Reading an antibody interface with a CBS domain-containing protein

The starting design was an antibody Fv, a pair of heavy and light variable domains, modelled against a CBS domain-containing protein.

Target sequence: MNSVNQIMSKNVACVSSSQSIQEAAQLMSQHNVGSIPVVDNSQMKGIITDRDITLRTTAEGRESNTKVSDVMTSHVVSGSPDMSYEEASQMMAQNQIRRLPIVENGQLAGMVALGDLSVNQLSNDSAGSALSNISDQHK

Starting design: VH: QVQLVQSGAEVKKPGASVKVSCKAFGYNFLDYFIHWVRQAPGQGLEWVGWIDPFNGKTNYAQKFQGRVTMTRDTSISTAYMELSRLRSDDTAVYYCARERNFEPYFDIWGQGTMVTVSS VL: DIQMTQSPSSVSASVGDRVTIACRASESIGYQLNWYQQRPGKAPQLLIYAASRLQSGVPSRFSGSGSGTDFTLTINSLQPEDFATYYCQQYSPTLYTFGGGTKLEIK

Backbone model:
């Protein structure tokens, strides 16, 4: 009934696998996000995070023109457009992620943020219950 | 049609290695992870690991770390699993299966490859 | 590592019966569970993903339920082609674990 298709962001900032980590970090800064989907020819290839960049480039002394494909996390969890709010919240809680890529036939359809699910009040029993108690108690 | 076709049965002695192939047909090989799953005679399914054909990255079940190597040749759409230092309890049917990136289920399986380890 | 326990290990049933197979995870896995059917001498086939979602082409007499640690596969009105072994499987990017299997035999 209530599916993530209804609330997901469909205009998602992405990078290609051959772009640089500098370009990915710039998008993270511009959109105030910690993760960017990696998409080649409409196919979802992975996720690059600010933690990936820190641990795999800055900590190892790699240059800012390093390819996204060398740094990204290539096997991560994703949801489908017909996924319920509760299923998505549980998946994000179980995998300790705040943004869930929504994928259909290997293609990125959108992104769902944990905060969007909490505002809709259908996901209060997830591992984000502590966050909901802190952030949503004052609404 | 979409299918995975595996190499033929192998008979090996303890201590040897085996390399099983899995050739993909009818889809873009780079868009799906390839998993290897084995099944000893009369037993259940056991996950061995996966390879991402796009970049060659792998992840192996802890039980097989140090004995398994998964590779691929993207020019012929083929994945490989090599298991070394074989012992009799490695006797099993070895399946390859595909998983579309970020859709975590195995929708197409190879026919299986019987590997027999006997002295 | 996550342990997956299936019960029963085998069950005998007749055509038309309702059968329930249980799968328990050693720790919460949310909805990250799949069910496979394996007919004798054949490779496994996907039935259900994400605990309850039916794969395309799978008959509606199959259903899955559960979340967290306790999951159930139900077959309503058993058909002759349903006599097979059923496996649950948890997944994460770094670990895939199958249950021990449940063999469904014709009575």
């Amino acid at each position: 009934m209530n599916s993530v298709n209804q609330i997901m962001s469909k205009n998602v900032a992405c990078v290609s696998s051959s772009q640089s980590i500098q370009e990915a970090a710039q998008l993270m800064s511009q959109h105030n996000v910690g993760s960017i989907p990696v998409v080649d020819n409409s196919q979802m290839k992975g996720i690059i995070t600010d933690r990936d960049i820190t641990l795999r480039t800055t900590a190892e002394g790699r240059e800012s023109n390093t390819k996204v494909s060398d740094v990204m996390t290539s096997h991560v969890v994703s949801g489908s457009p017909d996924m319920s709010y509760e299923e998505a919240s549980q998946m994000m809680a179980q995998n300790q992620i705040r943004r869930l890529p929504i994928v259909e036939n290997g293609q990125l359809a959108g992104m769902v943020a944990l905060g969007d699910l909490s505002v809709n009040q259908l996901s209060n029993d997830s591992a984000g219950s502590a966050l909901s108690n802190i952030s949503d108690q004052h609404k | 049609q979409v299918q995975l076709v595996q190499s033929g049965a192998e008979v090996k002695k303890p201590g040897a290695s085996v390399k099983v192939s899995c050739k993909a047909f009818g889809y873009n090989f780079l868009d799906y992870f390839i998993h290897w799953v084995r099944q000893a005679p009369g037993q259940g399914l056991e996950w061995v690991g996966w390879i991402d054909p796009f970049n060659g990255k792998t992840n192996y079940a802890q039980k097989f770390q140090g004995r398994v190597t998964m590779t691929r040749d993207t020019s012929i759409s083929t994945a490989y699993m090599e298991l070394s230092r074989l012992r009799s309890d490695d006797t099993a049917v070895y399946y390859c299966a595909r998983e579309r990136n970020f859709e975590p289920y195995f929708d197409i399986w190879g026919q299986g490859t019987m590997v027999t380890v006997s002295s | 590592d996550i342990q997956m326990t299936q019960s029963p290990s085998s069950v005998s049933a007749s055509v038309g019966d309702r059968v329930t197979i249980a799968c328990r995870a050693s720790e919460s896995i949310g909805y990250q569970l799949n069910w496979y059917q394996q007919r004798p001498g054949k490779a496994p086939q996907l039935l259900i993903y994400a605990a309850s979602r039916l794969q395309s082409g799978v008959p509606s007499r199959f259903s899955g339920s559960g979340s967290g640690t306790d999951f159930t596969l139900t077959i309503n009105s058993l058909q002759p082609e349903d006599f097979a072994t059923y496996y649950c499987q948890q997944y994460s990017p770094t670990l895939y674990t199958f249950g021990g299997g449940t063999k469904l035999e014709i009575k």

Every structure here, and every verdict on whether a replacement strengthened, weakened or preserved binding, was computed rather than measured. Residues are numbered sequentially along each chain, not by an antibody scheme.

The antibody sat over a target loop containing H75. Heavy F33, heavy W50 and light P93 rested against that histidine, while heavy E99 and light Y96 hydrogen-bonded to it. Heavy F102 lay across both the loop and a nearby target strand, whose K45 formed a salt bridge with heavy D31. The light chain reached the target helix carrying E87, Q90, Q94 and N95. Each candidate was built from and compared with the best design so far, called the parent sequence.

1. The first candidate combined W to G at heavy position 50, R to L at heavy position 100 and Y to D at light position 96. It was expected to hurt binding badly. Heavy W50 and light Y96 had flanked target H75, and heavy R100 had hydrogen-bonded to the backbone of target N105. No reliable pose emerged, but removing those aromatic rings plausibly left the histidine poorly enclosed.

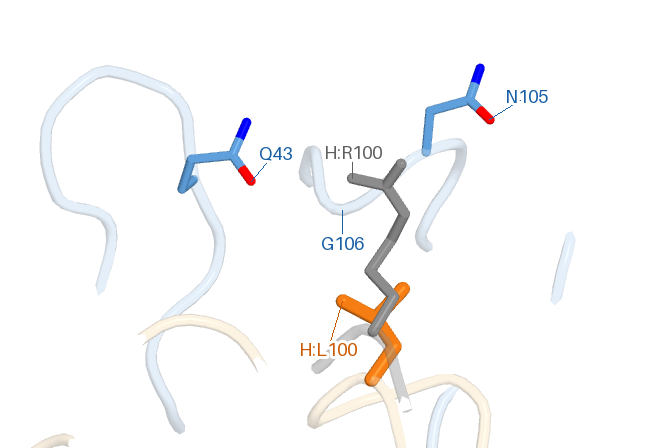
R to L at heavy position 100 near target Q43, N105 and G106, with the old side chain gray, the new one orange and target residues blue. Here and below, any dashes link polar atoms that lie close in one sampled model; a bond that most other predictions lack is treated as absent in the text.

2. D to S at heavy position 31, with I to Y at light position 29, was expected to hurt. Serine could not reproduce the aspartate's salt bridge to target K45, and tyrosine added bulk where isoleucine had only grazed target Q94. Either could have mattered, and the new contacts were too uncertain to tell.

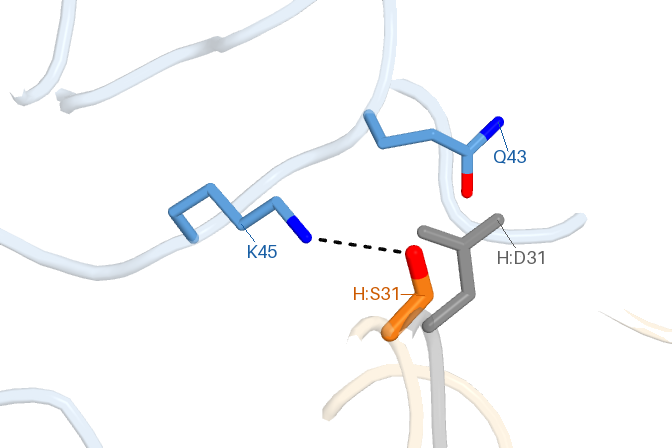
D to S at heavy position 31, beside target Q43 and K45.

3. Next came D to Q at heavy position 52, R to H at light position 53 and P to Y at light position 93, a set expected to hurt. Light R53 had paired with target D82 and E87, a role that a shorter, mostly neutral histidine would probably fill poorly. Light P93 had nestled against target H75, V76 and V77, where tyrosine may not have fitted. The candidate could not be placed with confidence.

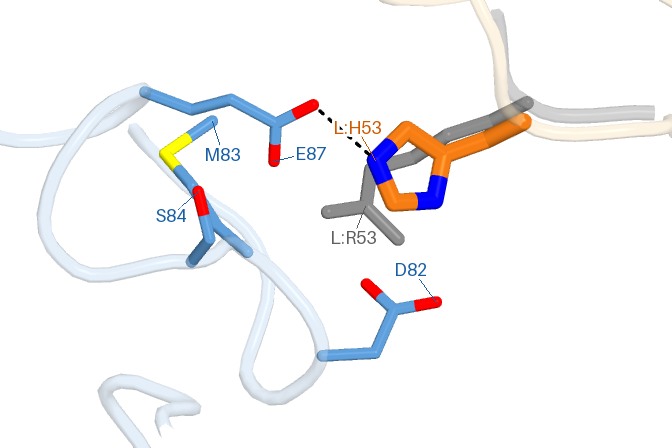
R to H at light position 53, with target D82, M83, S84 and E87.

4. F to I at heavy position 33 and E to Q at heavy position 103 were expected to leave binding about unchanged. Isoleucine still leaned on target H75, suggesting that another hydrophobic side chain could serve there. Glutamine gave up the glutamate's hydrogen bond to the backbone of target N105, apparently at little cost. Neither replacement was kept.

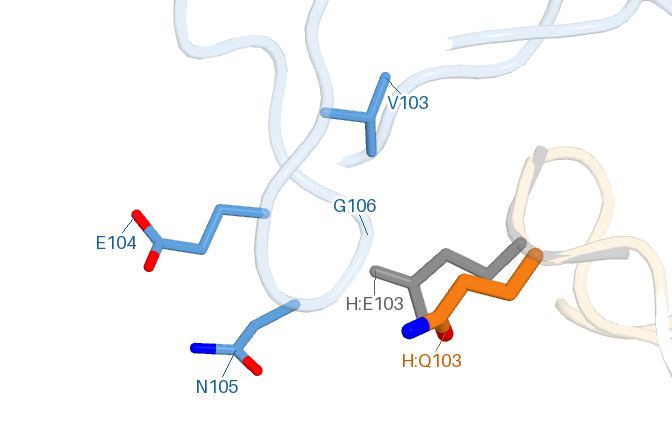
E to Q at heavy position 103, near target V103, E104, N105 and G106.

5. Pairing L to T at heavy position 30 with P to M at heavy position 104 was expected to help greatly. Heavy position 30 kept its backbone hydrogen bond to target K45. The proline had made no lasting target contact, whereas methionine settled against target H75 and V77. That added packing was the likelier source of the gain, although neither replacement was tested alone. Meanwhile, heavy F102 stopped resting on target S78, and heavy K57 sat near the similarly charged target R56. This candidate became the parent sequence.

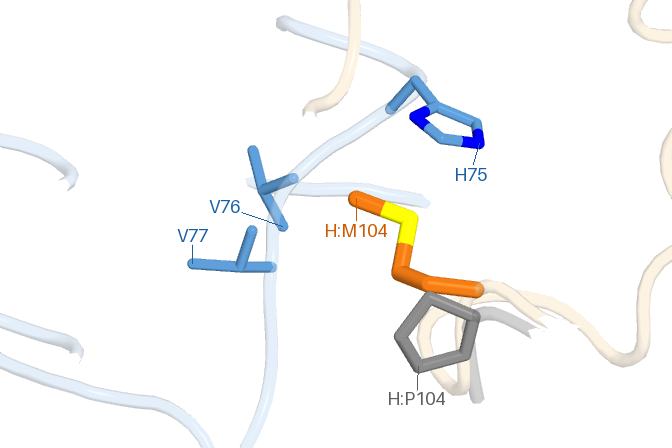
P to M at heavy position 104, with target H75, V76 and V77.

6. This candidate carried F to L at heavy position 54, K to R at heavy position 57 and Y to F at light position 31. Together they were expected to help. Leucine stayed against target K45 but let go of target S17 and M72. Arginine, still close to target R56, kept lysine's hydrogen bond to the target backbone at M72 and added one at D70. Without its hydroxyl, the light-chain ring traded target Q90 for M83 and M91 while staying on E87, a greasier setting that suits phenylalanine. Hydrogen bonds also appeared from heavy N55 to target S69 and from the light G30 backbone to target Q94. No single replacement could be credited, and all three entered the parent sequence.

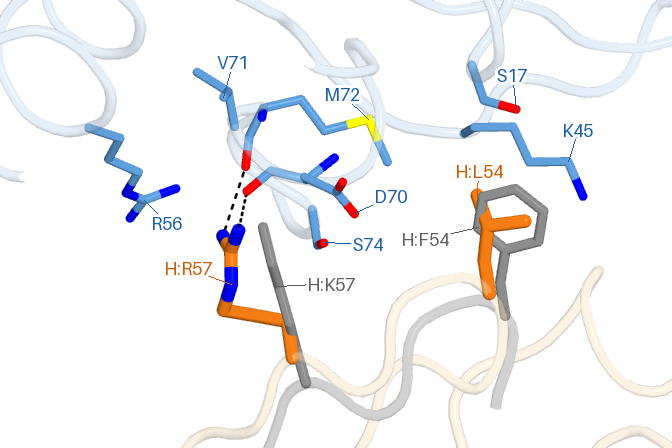
K to R at heavy position 57 and F to L at heavy position 54, among target S17, K45, R56, D70, M72 and S74.

7. G to S at light position 30 plus Y to T at light position 96 was expected to hurt. Serine lost the backbone hydrogen bond to target Q94 and merely brushed target Q90. Threonine seemed too short to reach target H75 as tyrosine had. Light Y91 picked up contact with that histidine, but heavy M104 slipped off it.

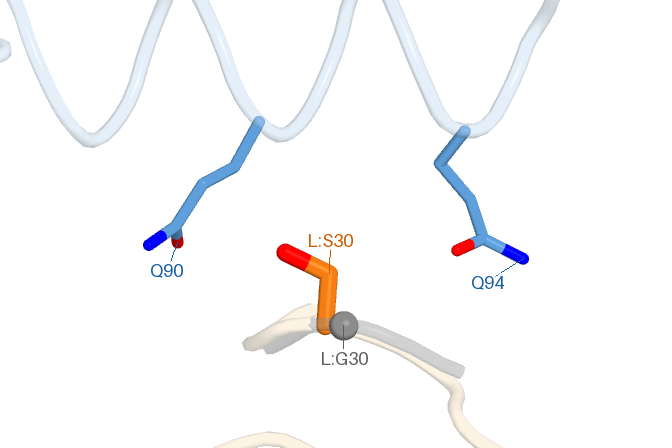
G to S at light position 30, beside target Q90 and Q94.

8. With F to R at heavy position 33 and D to G at heavy position 52, binding was expected to be hurt severely. In the parent sequence, the phenylalanine covered target S74 and H75, and the aspartate hydrogen-bonded to that serine. No trustworthy pose resulted, but putting a charge in a packed site while deleting a polar partner could explain the drop.

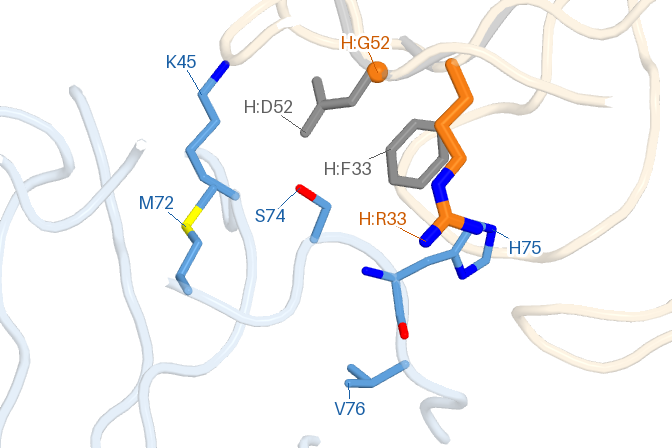
F to R at heavy position 33 and D to G at heavy position 52, laid onto the parent sequence's pose near target K45, M72, S74, H75 and V76.

9. W to N at heavy position 50, M to L at heavy position 104 and I to T at light position 29 were expected to hurt greatly. Asparagine scarcely reached target H75, and leucine held only target V77, so thinner packing around the histidine was a likely cause. Heavy D52, L54 and N55 also lost contacts, while light position 29 remained marginal.

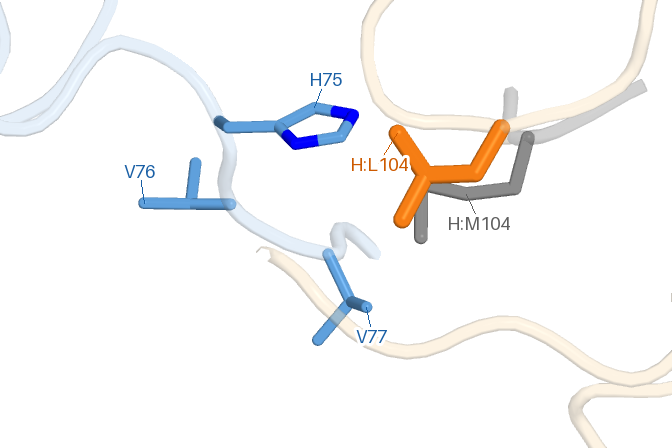
M to L at heavy position 104, with target H75, V76 and V77.

10. The pairing of L to I at heavy position 54 with I to Y at light position 29 was expected to hurt sharply. Their own contacts did not explain this, since isoleucine still met target K45 and tyrosine only skimmed target Q94. The damage may have been indirect: despite some new light-chain packing, heavy D52 and N55 lost contacts with target S74, and heavy F102 left target H75.

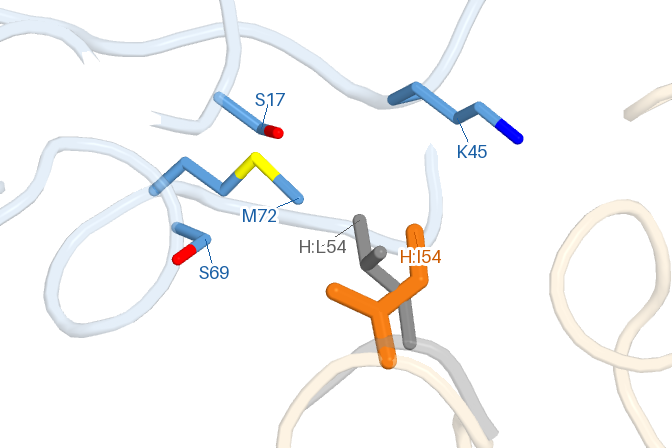
L to I at heavy position 54, near target S17, K45, S69 and M72.

11. Three heavy-chain replacements, F to S at position 33, D to N at position 52 and L to F at position 54, were expected to hurt badly. The pose was unresolved. Phenylalanine had been tolerated at heavy position 54 earlier, so suspicion fell more on the lost ring and altered hydrogen-bonding partner beside target S74 and H75.

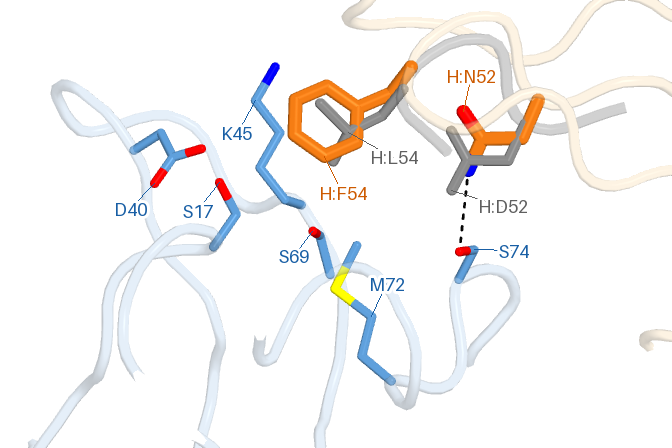
L to F at heavy position 54 and D to N at heavy position 52, with target S17, D40, K45, S69, M72 and S74.

12. N to F at heavy position 55 came with G to Y at light position 30, and the pair was expected to hurt greatly. Phenylalanine could not supply the asparagine's hydrogen bonds to target S74 and the backbone of target S69. Tyrosine may have crowded the spot where glycine approached target Q94, though there was no dependable pose to check.

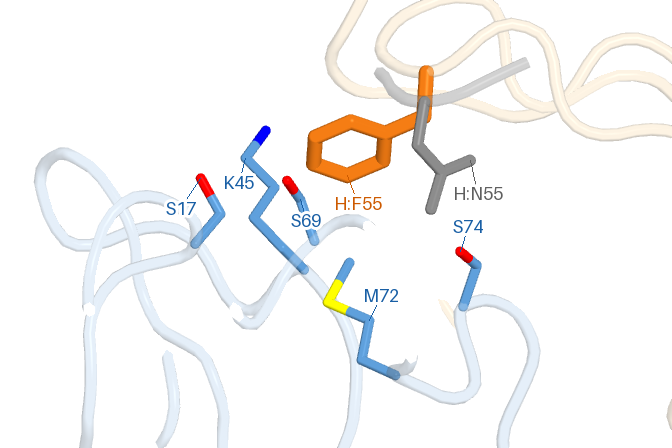
N to F at heavy position 55, among target S17, K45, S69, M72 and S74.

13. Changing F to A at heavy position 33, R to K at heavy position 57 and E to D at heavy position 99 was expected to hurt severely. The new contacts were uncertain. Lysine had served in earlier designs, which pointed toward the shortened side chains around target H75: alanine offered little surface, and aspartate may have fallen short of the glutamate's hydrogen bond.

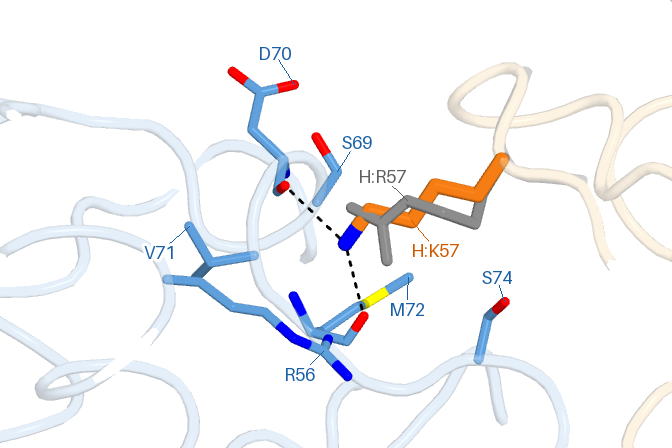
R to K at heavy position 57, near target R56, S69, D70, V71, M72 and S74.

14. W to N at heavy position 50, R to A at heavy position 57 and R to Y at light position 53 were together expected to hurt a great deal. The old side chains had respectively covered target H75, bonded to the target backbone at D70 and M72, and paired with target D82 and E87. No clear pose was found, perhaps because several patches weakened at once.

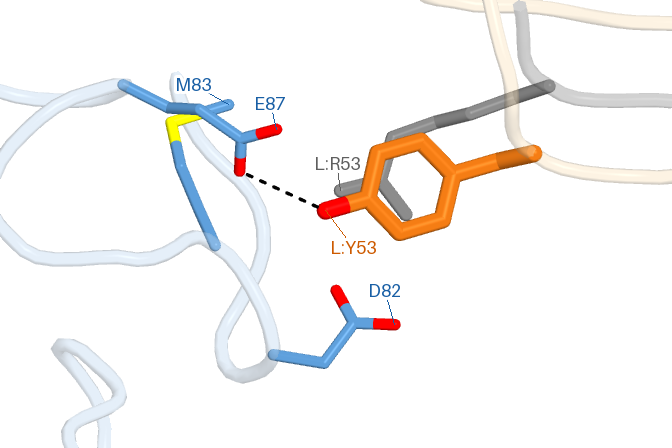
R to Y at light position 53, with target D82, M83 and E87.

The best design overall was candidate 6, which differed from the start by heavy T30, L54, R57 and M104 and light F31. It was predicted to bind far better than the start, with moderate confidence in the modelled interface.

Final design: VH: QVQLVQSGAEVKKPGASVKVSCKAFGYNFTDYFIHWVRQAPGQGLEWVGWIDPLNGRTNYAQKFQGRVTMTRDTSISTAYMELSRLRSDDTAVYYCARERNFEMYFDIWGQGTMVTVSS VL: DIQMTQSPSSVSASVGDRVTIACRASESIGFQLNWYQQRPGKAPQLLIYAASRLQSGVPSRFSGSGSGTDFTLTINSLQPEDFATYYCQQYSPTLYTFGGGTKLEIK

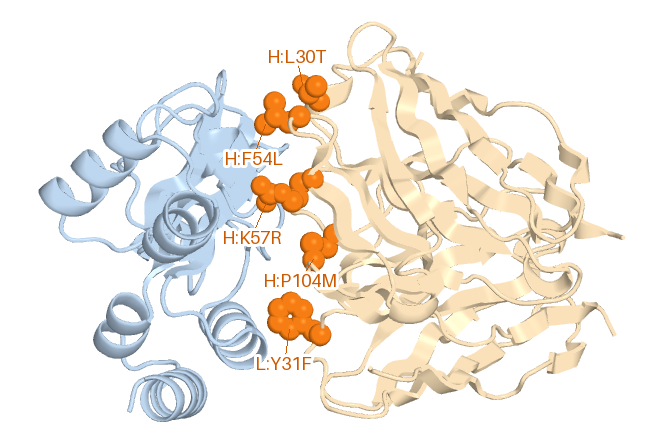
The whole final complex, with the target pale blue, the binder pale orange and side chains that differ from the start as orange spheres.

The predictions favored a binder that enclosed target H75 and its loop. That meant sizeable hydrophobic side chains at heavy positions 33, 50, 102 and 104, the last preferably methionine, a compact light P93, and hydrogen bonds from heavy E99 and light Y96. Around this core, they favored polar heavy D52 and N55 at target S74, heavy R57 along the target backbone, and light F31 against the target's methionines. Charges were best matched, with acidic heavy D31 facing target K45 and basic light R53 facing target D82 and E87. Because replacements came in groups, the cautions are tentative: avoid small or charged substitutes for the rings around target H75, shorter hydrogen-bonding partners, broken salt bridges, and added bulk at light positions 29 and 30.